# Shaping a nanobody interface against a DUF4411 family protein

The starting design is a 122-residue nanobody set against a mostly helical surface of a bacterial DUF4411 family protein.

Target sequence: MAQYQNVVGWAQSRSGHYTSAAITEFLSTTEADAFLVAYAMKYREVKIVTKESSNPNMKNRIKLPEPCDAFGIQYCNLITMFREINERF

Starting nanobody: QVQLQESGGGSVQAGGSLKLSCAASGYTFSPLNIGWFRQAPGQDREFVATITSRGTTYYADSVKGRFTISRDNAKNTGYLQMNSLKPEDTAVYYCAANYGYGYRNENMYVYWGQGTQVTVSS

In silico complex, binder last:
């Protein structure tokens, strides 16, 4: 997946802020967040659904909103998703 | 989140020189690869040059020996020195940035400037 390289590069560039453990966990093959961001970078109409809220000051974990904000990827919670679906019908 | 702004475009006679700048803001500049692309009227956008975060450079064959890409991480700025300009170099020049590979592939670049016009008259 070509855009995954950009997500990896971004996470590694953040070593001045995040712990190495946080970066390693975010890039773990069992962690979906980095792959979701890469997918949304390829398919620009996609909006990621997450329960997470932004916390750019956190250092021990990369929360999903942070890479989404870095790459201009839209995200929302499940309740907002259902409201938007209803507004389109 | 990274914002790129080009400058240094303009009009010059064939054989002349111009130096383009790409100022970055929003995130730390040093880990980014910086690329330049150009688009002439009615043409597809084409790769011009890239300088990686580690300083490695790549050039399109059409500009090798005439153009030099560089970067100044302290100023958060990339540069494209264009010498021996030809009318065929006339285009809008775009600065772009990414973290990954595929330096010649515009689809791998995630941040883009708005472009600066370069016009080379004979």
């Amino acid at each position: 997946m070509a855009q995954y390289q950009n997500v990896v590069g971004w996470a590694q560039s953040r070593s001045g802020h995040y712990t190495s453990a946080a970066i390693t966990e975010f890039l773990s093959t069992t962690e979906a967040d980095a792959f979701l961001v890469a997918y949304a970078m390829k398919y620009r109409e996609v909006k990621i659904v997450t329960k997470e809220s932004s916390n750019p000051n956190m250092k021990n974990r990369i929360k999903l909103p942070e890479p989404c904000d870095a790459f201009g990827i839209q995200y929302c919670n499940l309740i907002t998703m259902f409201r938007e679906i209803n507004e389109r019908f | 989140q990274v914002q790129l702004q080009e400058s240094g475009g303009g009009s010059v006679q064939a054989g002349g020189s111009l130096k383009l700048s790409c100022a970055a803001s929003g995130y730390t500049f040093s880990p980014l690869n910086i690329g330049w692309f150009r688009q002439a009227p009615g043409q597809d956008r084409e790769f011009v040059a890239t300088i990686t975060s580690r300083g490695t450079t790549y050039y399109a064959d059409s500009v090798k020996g005439r153009f030099t890409i560089s970067r100044d991480n302290a100023k958060n700025t990339g540069y494209l020195q264009m010498n021996s300009l030809k009318p065929e170099d006339t285009a809008v020049y775009y600065c772009a940035a990414n973290y990954g590979y595929g330096y010649r592939n515009e689809n791998m670049y995630v941040y883009w400037g708005q472009g600066t016009q370069v016009t080379v008259s004979s």

Every structure and every change in binding described here is computed, not measured. Numbering is sequential along each chain and follows no antibody scheme.

CDR3 supplies most of the interface. Its Tyr99 lies against target Asn6, Gly9, Trp10, Ser13 and Phe71, and Val110 meets target Asn6, Met41 and Phe71. Backbone hydrogen bonds tie the loop to target Gln3, Gln5 and Asn6. From CDR1, Tyr27 rests on target Ala70 and Pro31 on target Ser13.

## Trial 1

The nanobody's mutations are tyrosine 99 to asparagine and methionine 108 to threonine. Tyr99 covers the patch around target Trp10, Met108 touches target Ala2, and both make backbone hydrogen bonds to target Asn6. The variant ranks far worse than the start, which remains the running best. It cannot be placed reliably, perhaps because small polar side chains leave too much surface uncovered.

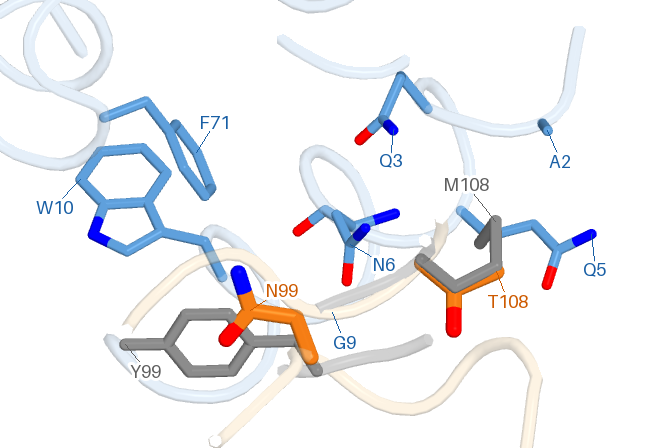
Tyrosine 99 to asparagine and methionine 108 to threonine are overlaid on the earlier pose, with old side chains gray, new ones orange, and target residues including Ala2, Asn6 and Trp10 blue. Throughout, dashed lines are the polar contacts of just the one model drawn; only those that persist from model to model count as bonds in the text.

## Trial 2

This trial changes asparagine 107 to phenylalanine and tyrosine 111 to arginine. Asn107 has a backbone hydrogen bond to target Gln3, and Tyr111 bonds to the backbone of target Ala70. Computed binding goes down sharply. No dependable pose emerges, so contacts cannot show whether the new ring or the new charge is responsible.

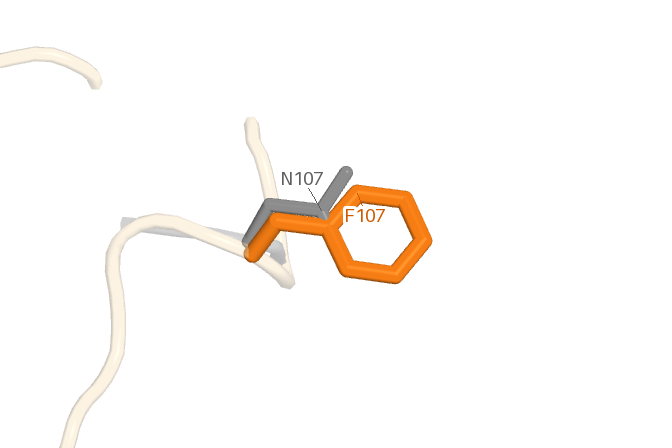
Asparagine 107 to phenylalanine is overlaid on the earlier pose, with no target residue near enough to draw.

## Trial 3

Next come tyrosine 27 to leucine and tyrosine 101 to isoleucine. Tyr27 touches target Ala70, while Tyr101 lies against target Gln5 and makes a backbone hydrogen bond to it. The pair scores below the running best. Leu27 has no lasting contact, and Ile101 still touches Gln5 but loses the bond, which may account for part of the cost.

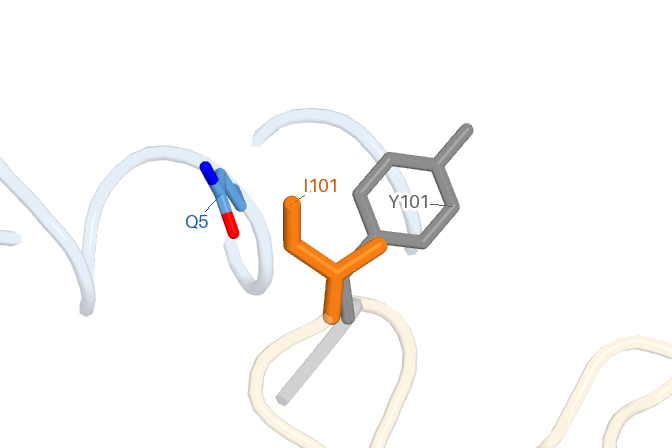
Tyrosine 101 to isoleucine is shown beside target Gln5.

## Trial 4

Here tyrosine 99 to asparagine joins tyrosine 111 to valine, replacing the ring over target Trp10 and the hydrogen-bond partner of target Ala70. The design comes out far behind in the prediction. Its placement is uncertain, plausibly because neither short side chain can reach as far as tyrosine.

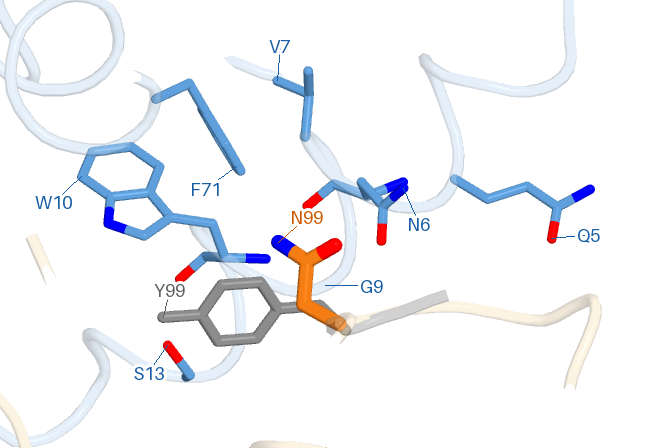
Tyrosine 99 to asparagine is overlaid on the earlier pose near target Asn6, Gly9, Trp10, Ser13 and Phe71.

## Trial 5

The mutations are tyrosine 27 to phenylalanine and valine 110 to alanine. Tyr27 rests on target Ala70, and Val110 sits among target Asn6, Met41 and Phe71. This variant ranks better and becomes the running best, carrying both mutations forward.

Phe27 makes no persistent contact. Ala110 gives up Met41, keeps Asn6 and Phe71, and gains a backbone hydrogen bond to target Arg44. Nearby, binder Tyr109 adds a backbone bond to target Gln3, and Tyr111 settles against target Phe71. In exchange, Tyr99 leaves target Ser13, Gly100 loses its bond to target Asn6, and Tyr101 stops leaning on target Gln5. A smaller residue at 110 may let this end of CDR3 seat more closely, though the effect of Phe27 cannot be separated.

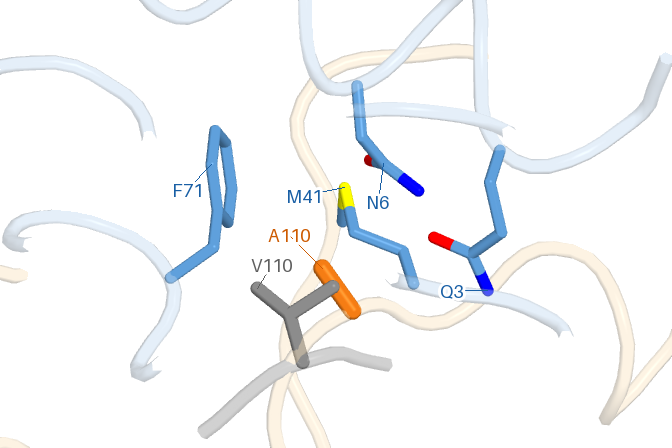
Valine 110 to alanine is shown among target Gln3, Asn6, Met41 and Phe71.

## Trial 6

Now the changes are asparagine 98 to isoleucine and asparagine 107 to aspartate. Asn98 only grazes target Gln5 and Asn6, and Asn107 now just brushes target Ala2 and Gln3. Computed binding goes up, and both mutations enter the running best.

Asp107 makes a backbone hydrogen bond to target Gln3, Ile98 stays at the margin, and binder Met108 loses a contact with target Gln5. No salt bridge appears for the new charge. Either the aspartate or the branched isoleucine might instead help by steadying the loop.

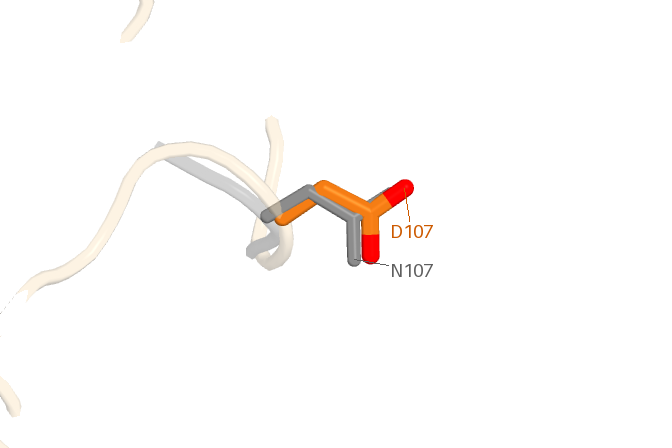
Asparagine 107 to aspartate is shown, with no target residue close enough to include.

## Trial 7

Asparagine 33 to serine is paired with tyrosine 101 to asparagine. Asn33, in CDR1, has no regular target partner, while Tyr101 keeps its backbone bond to target Gln5. The variant underperforms badly in silico. With no trustworthy pose the cause is unclear, although either change could disturb how the loops are supported.

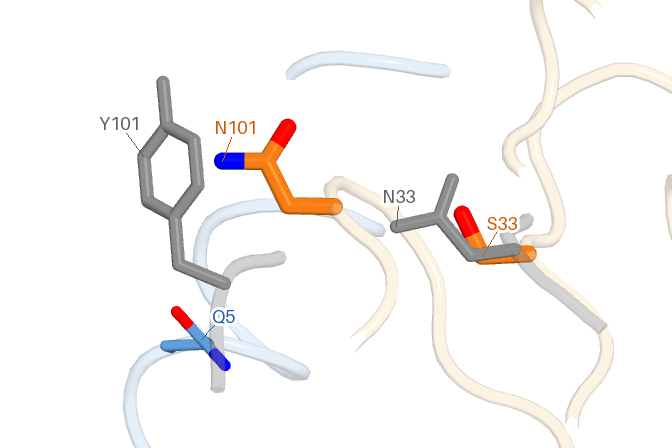
Tyrosine 101 to asparagine and asparagine 33 to serine are overlaid on the earlier pose with target Gln5.

## Trial 8

This trial takes proline 31 to aspartate and methionine 108 to tyrosine. Pro31 touches target Ser13, and Met108 meets target Ala2 while its backbone bonds to target Asn6. The result ranks far worse. Both new residues keep those contacts, but the nanobody shifts and Ala110 loses its bond to target Arg44. Accommodating a bulky ring, or trading rigid proline for a charge, may unseat CDR3.

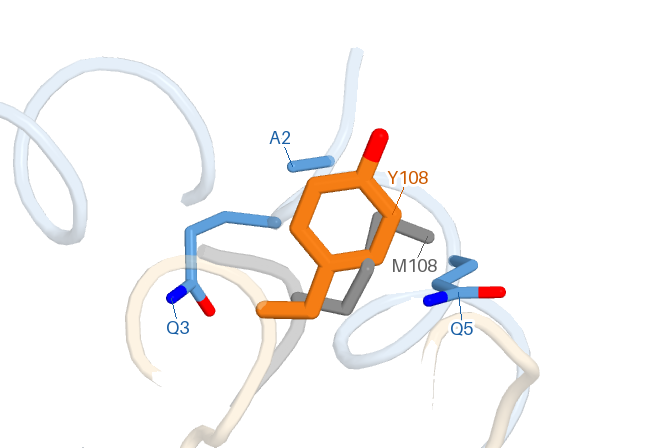
Methionine 108 to tyrosine is shown with target Ala2, Gln3 and Gln5.

## Trial 9

The pair is aspartate 107 to glutamate and alanine 110 to glycine. Asp107 bonds to target Gln3, while Ala110 touches target Asn6 and Phe71 and bonds to target Arg44. The variant scores far below the running best and has no well-defined placement. Glycine removes the contacting methyl group and loosens the backbone, a plausible cost, though the longer acid may contribute.

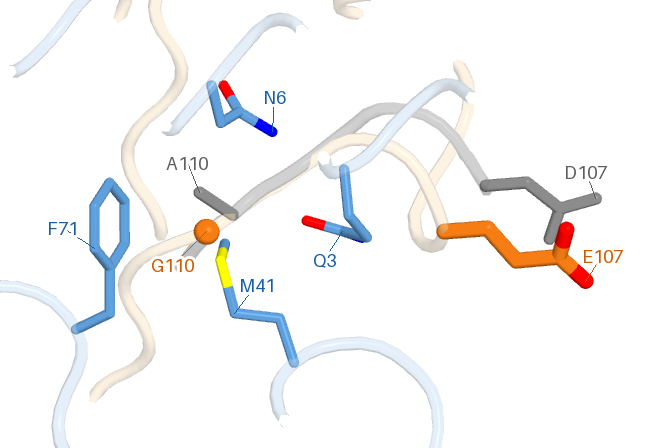
Alanine 110 to glycine and aspartate 107 to glutamate are shown with target Gln3, Asn6, Met41 and Phe71.

## Trial 10

Tyrosine 99 to phenylalanine comes with alanine 110 to aspartate. Both original residues contact target Asn6 and Phe71, and Tyr99 also covers target Gly9 and Trp10. Computed binding drops steeply, and the pose is unresolved. Burying a carboxylate beside Phe71 is probably costly, so this trial cannot tell us whether the tyrosine hydroxyl matters.

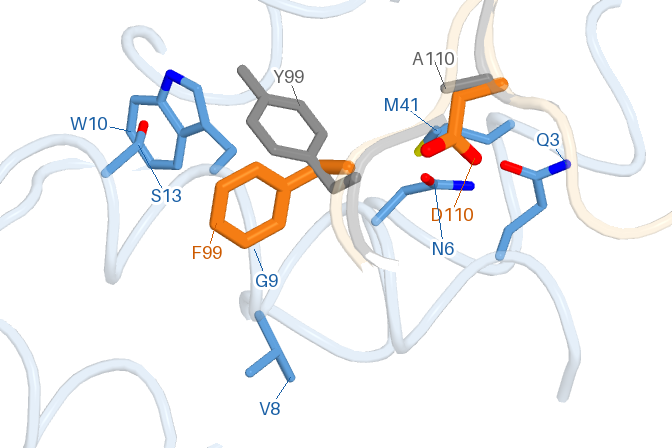
Tyrosine 99 to phenylalanine and alanine 110 to aspartate are overlaid on the earlier pose near target Asn6, Trp10 and Met41.

## Trial 11

The mutations are glycine 100 to serine and methionine 108 to serine. Gly100 skims target Gln5 and Asn6, and Met108 rests on target Ala2 with a backbone bond to Asn6. The design comes out behind in the prediction. Ser100 stays peripheral, Ser108 keeps the bond but leaves Ala2, and binder Tyr101 loses its bond to Gln5. Lost nonpolar contact and reduced backbone freedom are both possible causes.

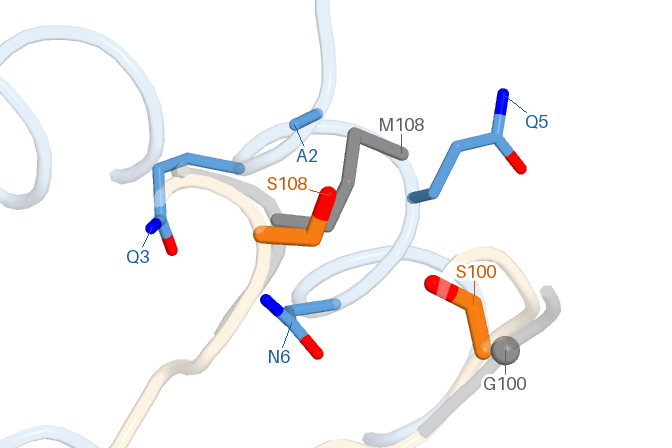
Methionine 108 to serine and glycine 100 to serine are shown with target Ala2, Gln3, Gln5 and Asn6.

## Trial 12

Isoleucine 98 to asparagine restores a starting residue at the fringe of target Gln5 and Asn6, while tyrosine 99 to valine shortens the side chain over target Gly9, Trp10 and Phe71. The combination ranks far worse. It finds no reliable orientation, possibly because valine cannot span that patch, though the reversion may also cost something.

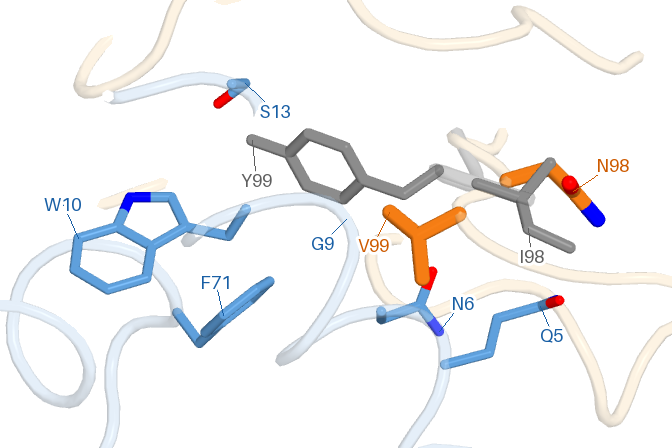
Tyrosine 99 to valine and isoleucine 98 to asparagine are overlaid on the earlier pose near target Gln5, Asn6, Trp10 and Phe71.

## Trial 13

Next are proline 31 to isoleucine, at the contact with target Ser13, and tyrosine 101 to tryptophan, at the backbone bond to target Gln5. The variant underperforms by a wide margin in silico. No clear pose is available to explain why, but keeping an aromatic ring at 101 is not enough in this pairing.

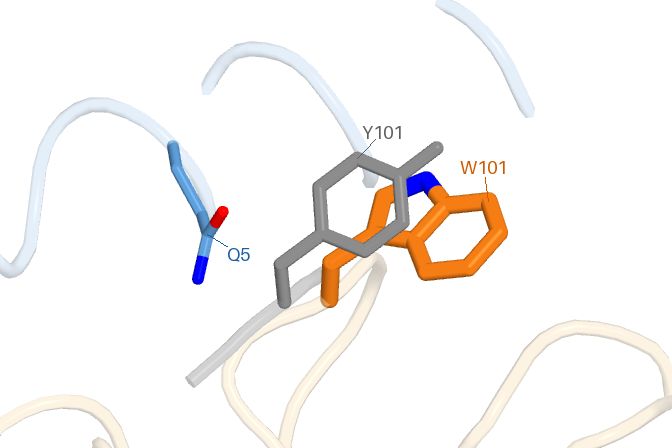
Tyrosine 101 to tryptophan is overlaid on the earlier pose beside target Gln5.

## Trial 14

Isoleucine 98 to glycine accompanies aspartate 107 to asparagine. Ile98 lightly brushes target Gln5 and Asn6, and Asp107 has its backbone bond to target Gln3. This design scores far below the running best. Asn107 loses that bond, Gly98 grazes only Asn6, and binder Met108 regains contact with target Gln5. The variant differs from the trial 5 design only at 98, so the large fall hints that glycine leaves the loop too flexible.

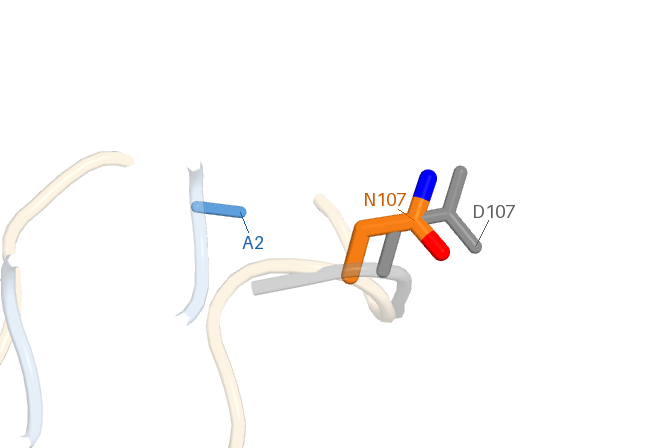
Aspartate 107 to asparagine is shown near target Ala2.

## Trial 15

The changes are tyrosine 99 to leucine and tyrosine 101 to histidine. Tyr99 spans target Asn6, Gly9, Trp10 and Phe71, and Tyr101 bonds to target Gln5. Computed binding goes down a long way, leaving no convincing pose. Leucine may be a poor substitute for a flat ring against the helix, though histidine could share the blame.

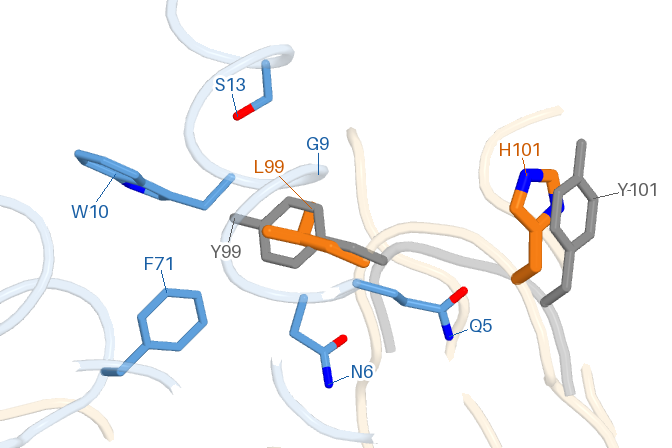
Tyrosine 99 to leucine and tyrosine 101 to histidine are overlaid on the earlier pose near target Gln5, Asn6, Trp10 and Phe71.

## Trial 16

Glycine 100 to serine is combined with tyrosine 101 to leucine. Gly100 lies at the edge of target Gln5 and Asn6, next to the backbone bond from Tyr101 to Gln5. The variant ranks worse. Ser100 remains marginal, and Leu101 has no consistent contact. As in trials 3 and 11, the Gln5 bond disappears, suggesting that it is worth preserving.

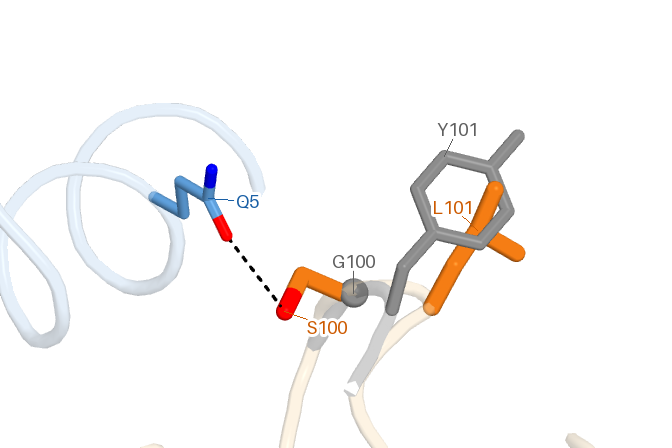
Glycine 100 to serine and tyrosine 101 to leucine are shown beside target Gln5.

## Trial 17

This trial changes proline 31 to leucine and tyrosine 111 to valine. Pro31 meets target Ser13, while Tyr111 lies against target Phe71 and bonds to the backbone of target Ala70. The pair comes out far behind in the prediction.

Leu31 keeps Ser13 and Val111 keeps Phe71, but valine has no hydroxyl and its bond to Ala70 is absent. Binder Tyr99 also leaves Phe71. Binder Val2 now touches Ala70 and bonds to it backbone to backbone, which apparently does not compensate.

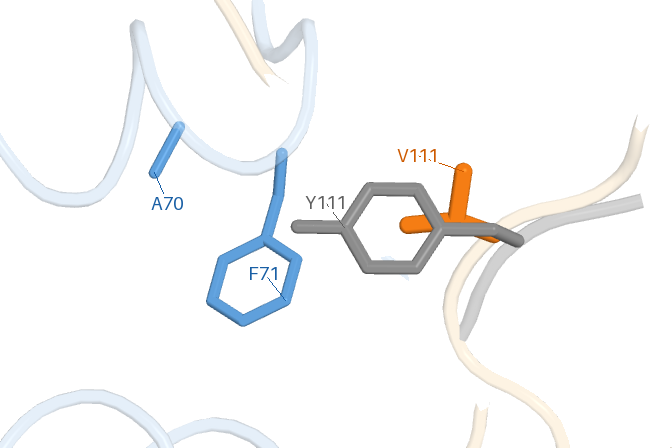
Tyrosine 111 to valine is shown with target Ala70 and Phe71.

## The resulting design and what the target wants

The overall best is the trial 6 design, carrying tyrosine 27 to phenylalanine, asparagine 98 to isoleucine, asparagine 107 to aspartate and valine 110 to alanine. It ranks far better than the start, and its interface is predicted with moderate confidence.

Final nanobody: QVQLQESGGGSVQAGGSLKLSCAASGFTFSPLNIGWFRQAPGQDREFVATITSRGTTYYADSVKGRFTISRDNAKNTGYLQMNSLKPEDTAVYYCAAIYGYGYRNEDMYAYWGQGTQVTVSS

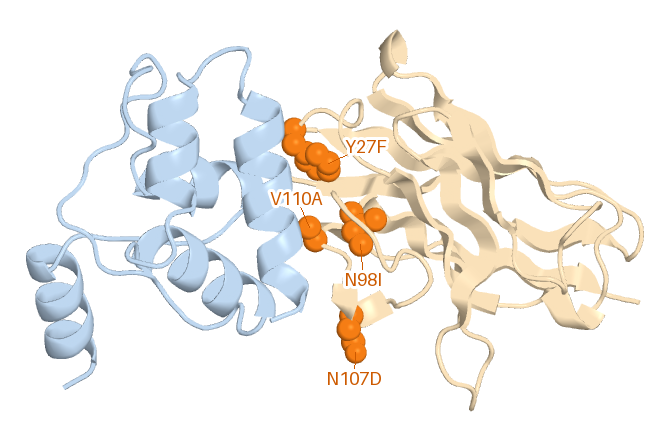
The final complex shows the target in pale blue and the binder in pale orange, with side chains that differ from the start as orange spheres.

The predictions favor a CDR3 whose backbone can hydrogen-bond to target Gln3, Gln5, Asn6 and Arg44, with side chains gathered around target Phe71. On the binder, that means a tyrosine ring at 99 across target Gly9 and Trp10, a small alanine at 110, and a tyrosine at 111 reaching the backbone of target Ala70. In support, they favor a flexible, nonpolar Met108 on target Ala2 and Pro31 on target Ser13, with binder Ile98, Gly100, Tyr101 and Asp107 possibly setting the loop's shape.

Because the mutations all come in pairs, each single-position preference is an inference. With that caution, the predictions argue against replacing the tyrosines at 99, 101 and 111, exchanging Pro31 or Met108, putting serine at 100 or a negative charge at 110, and introducing glycine at 98 or 110.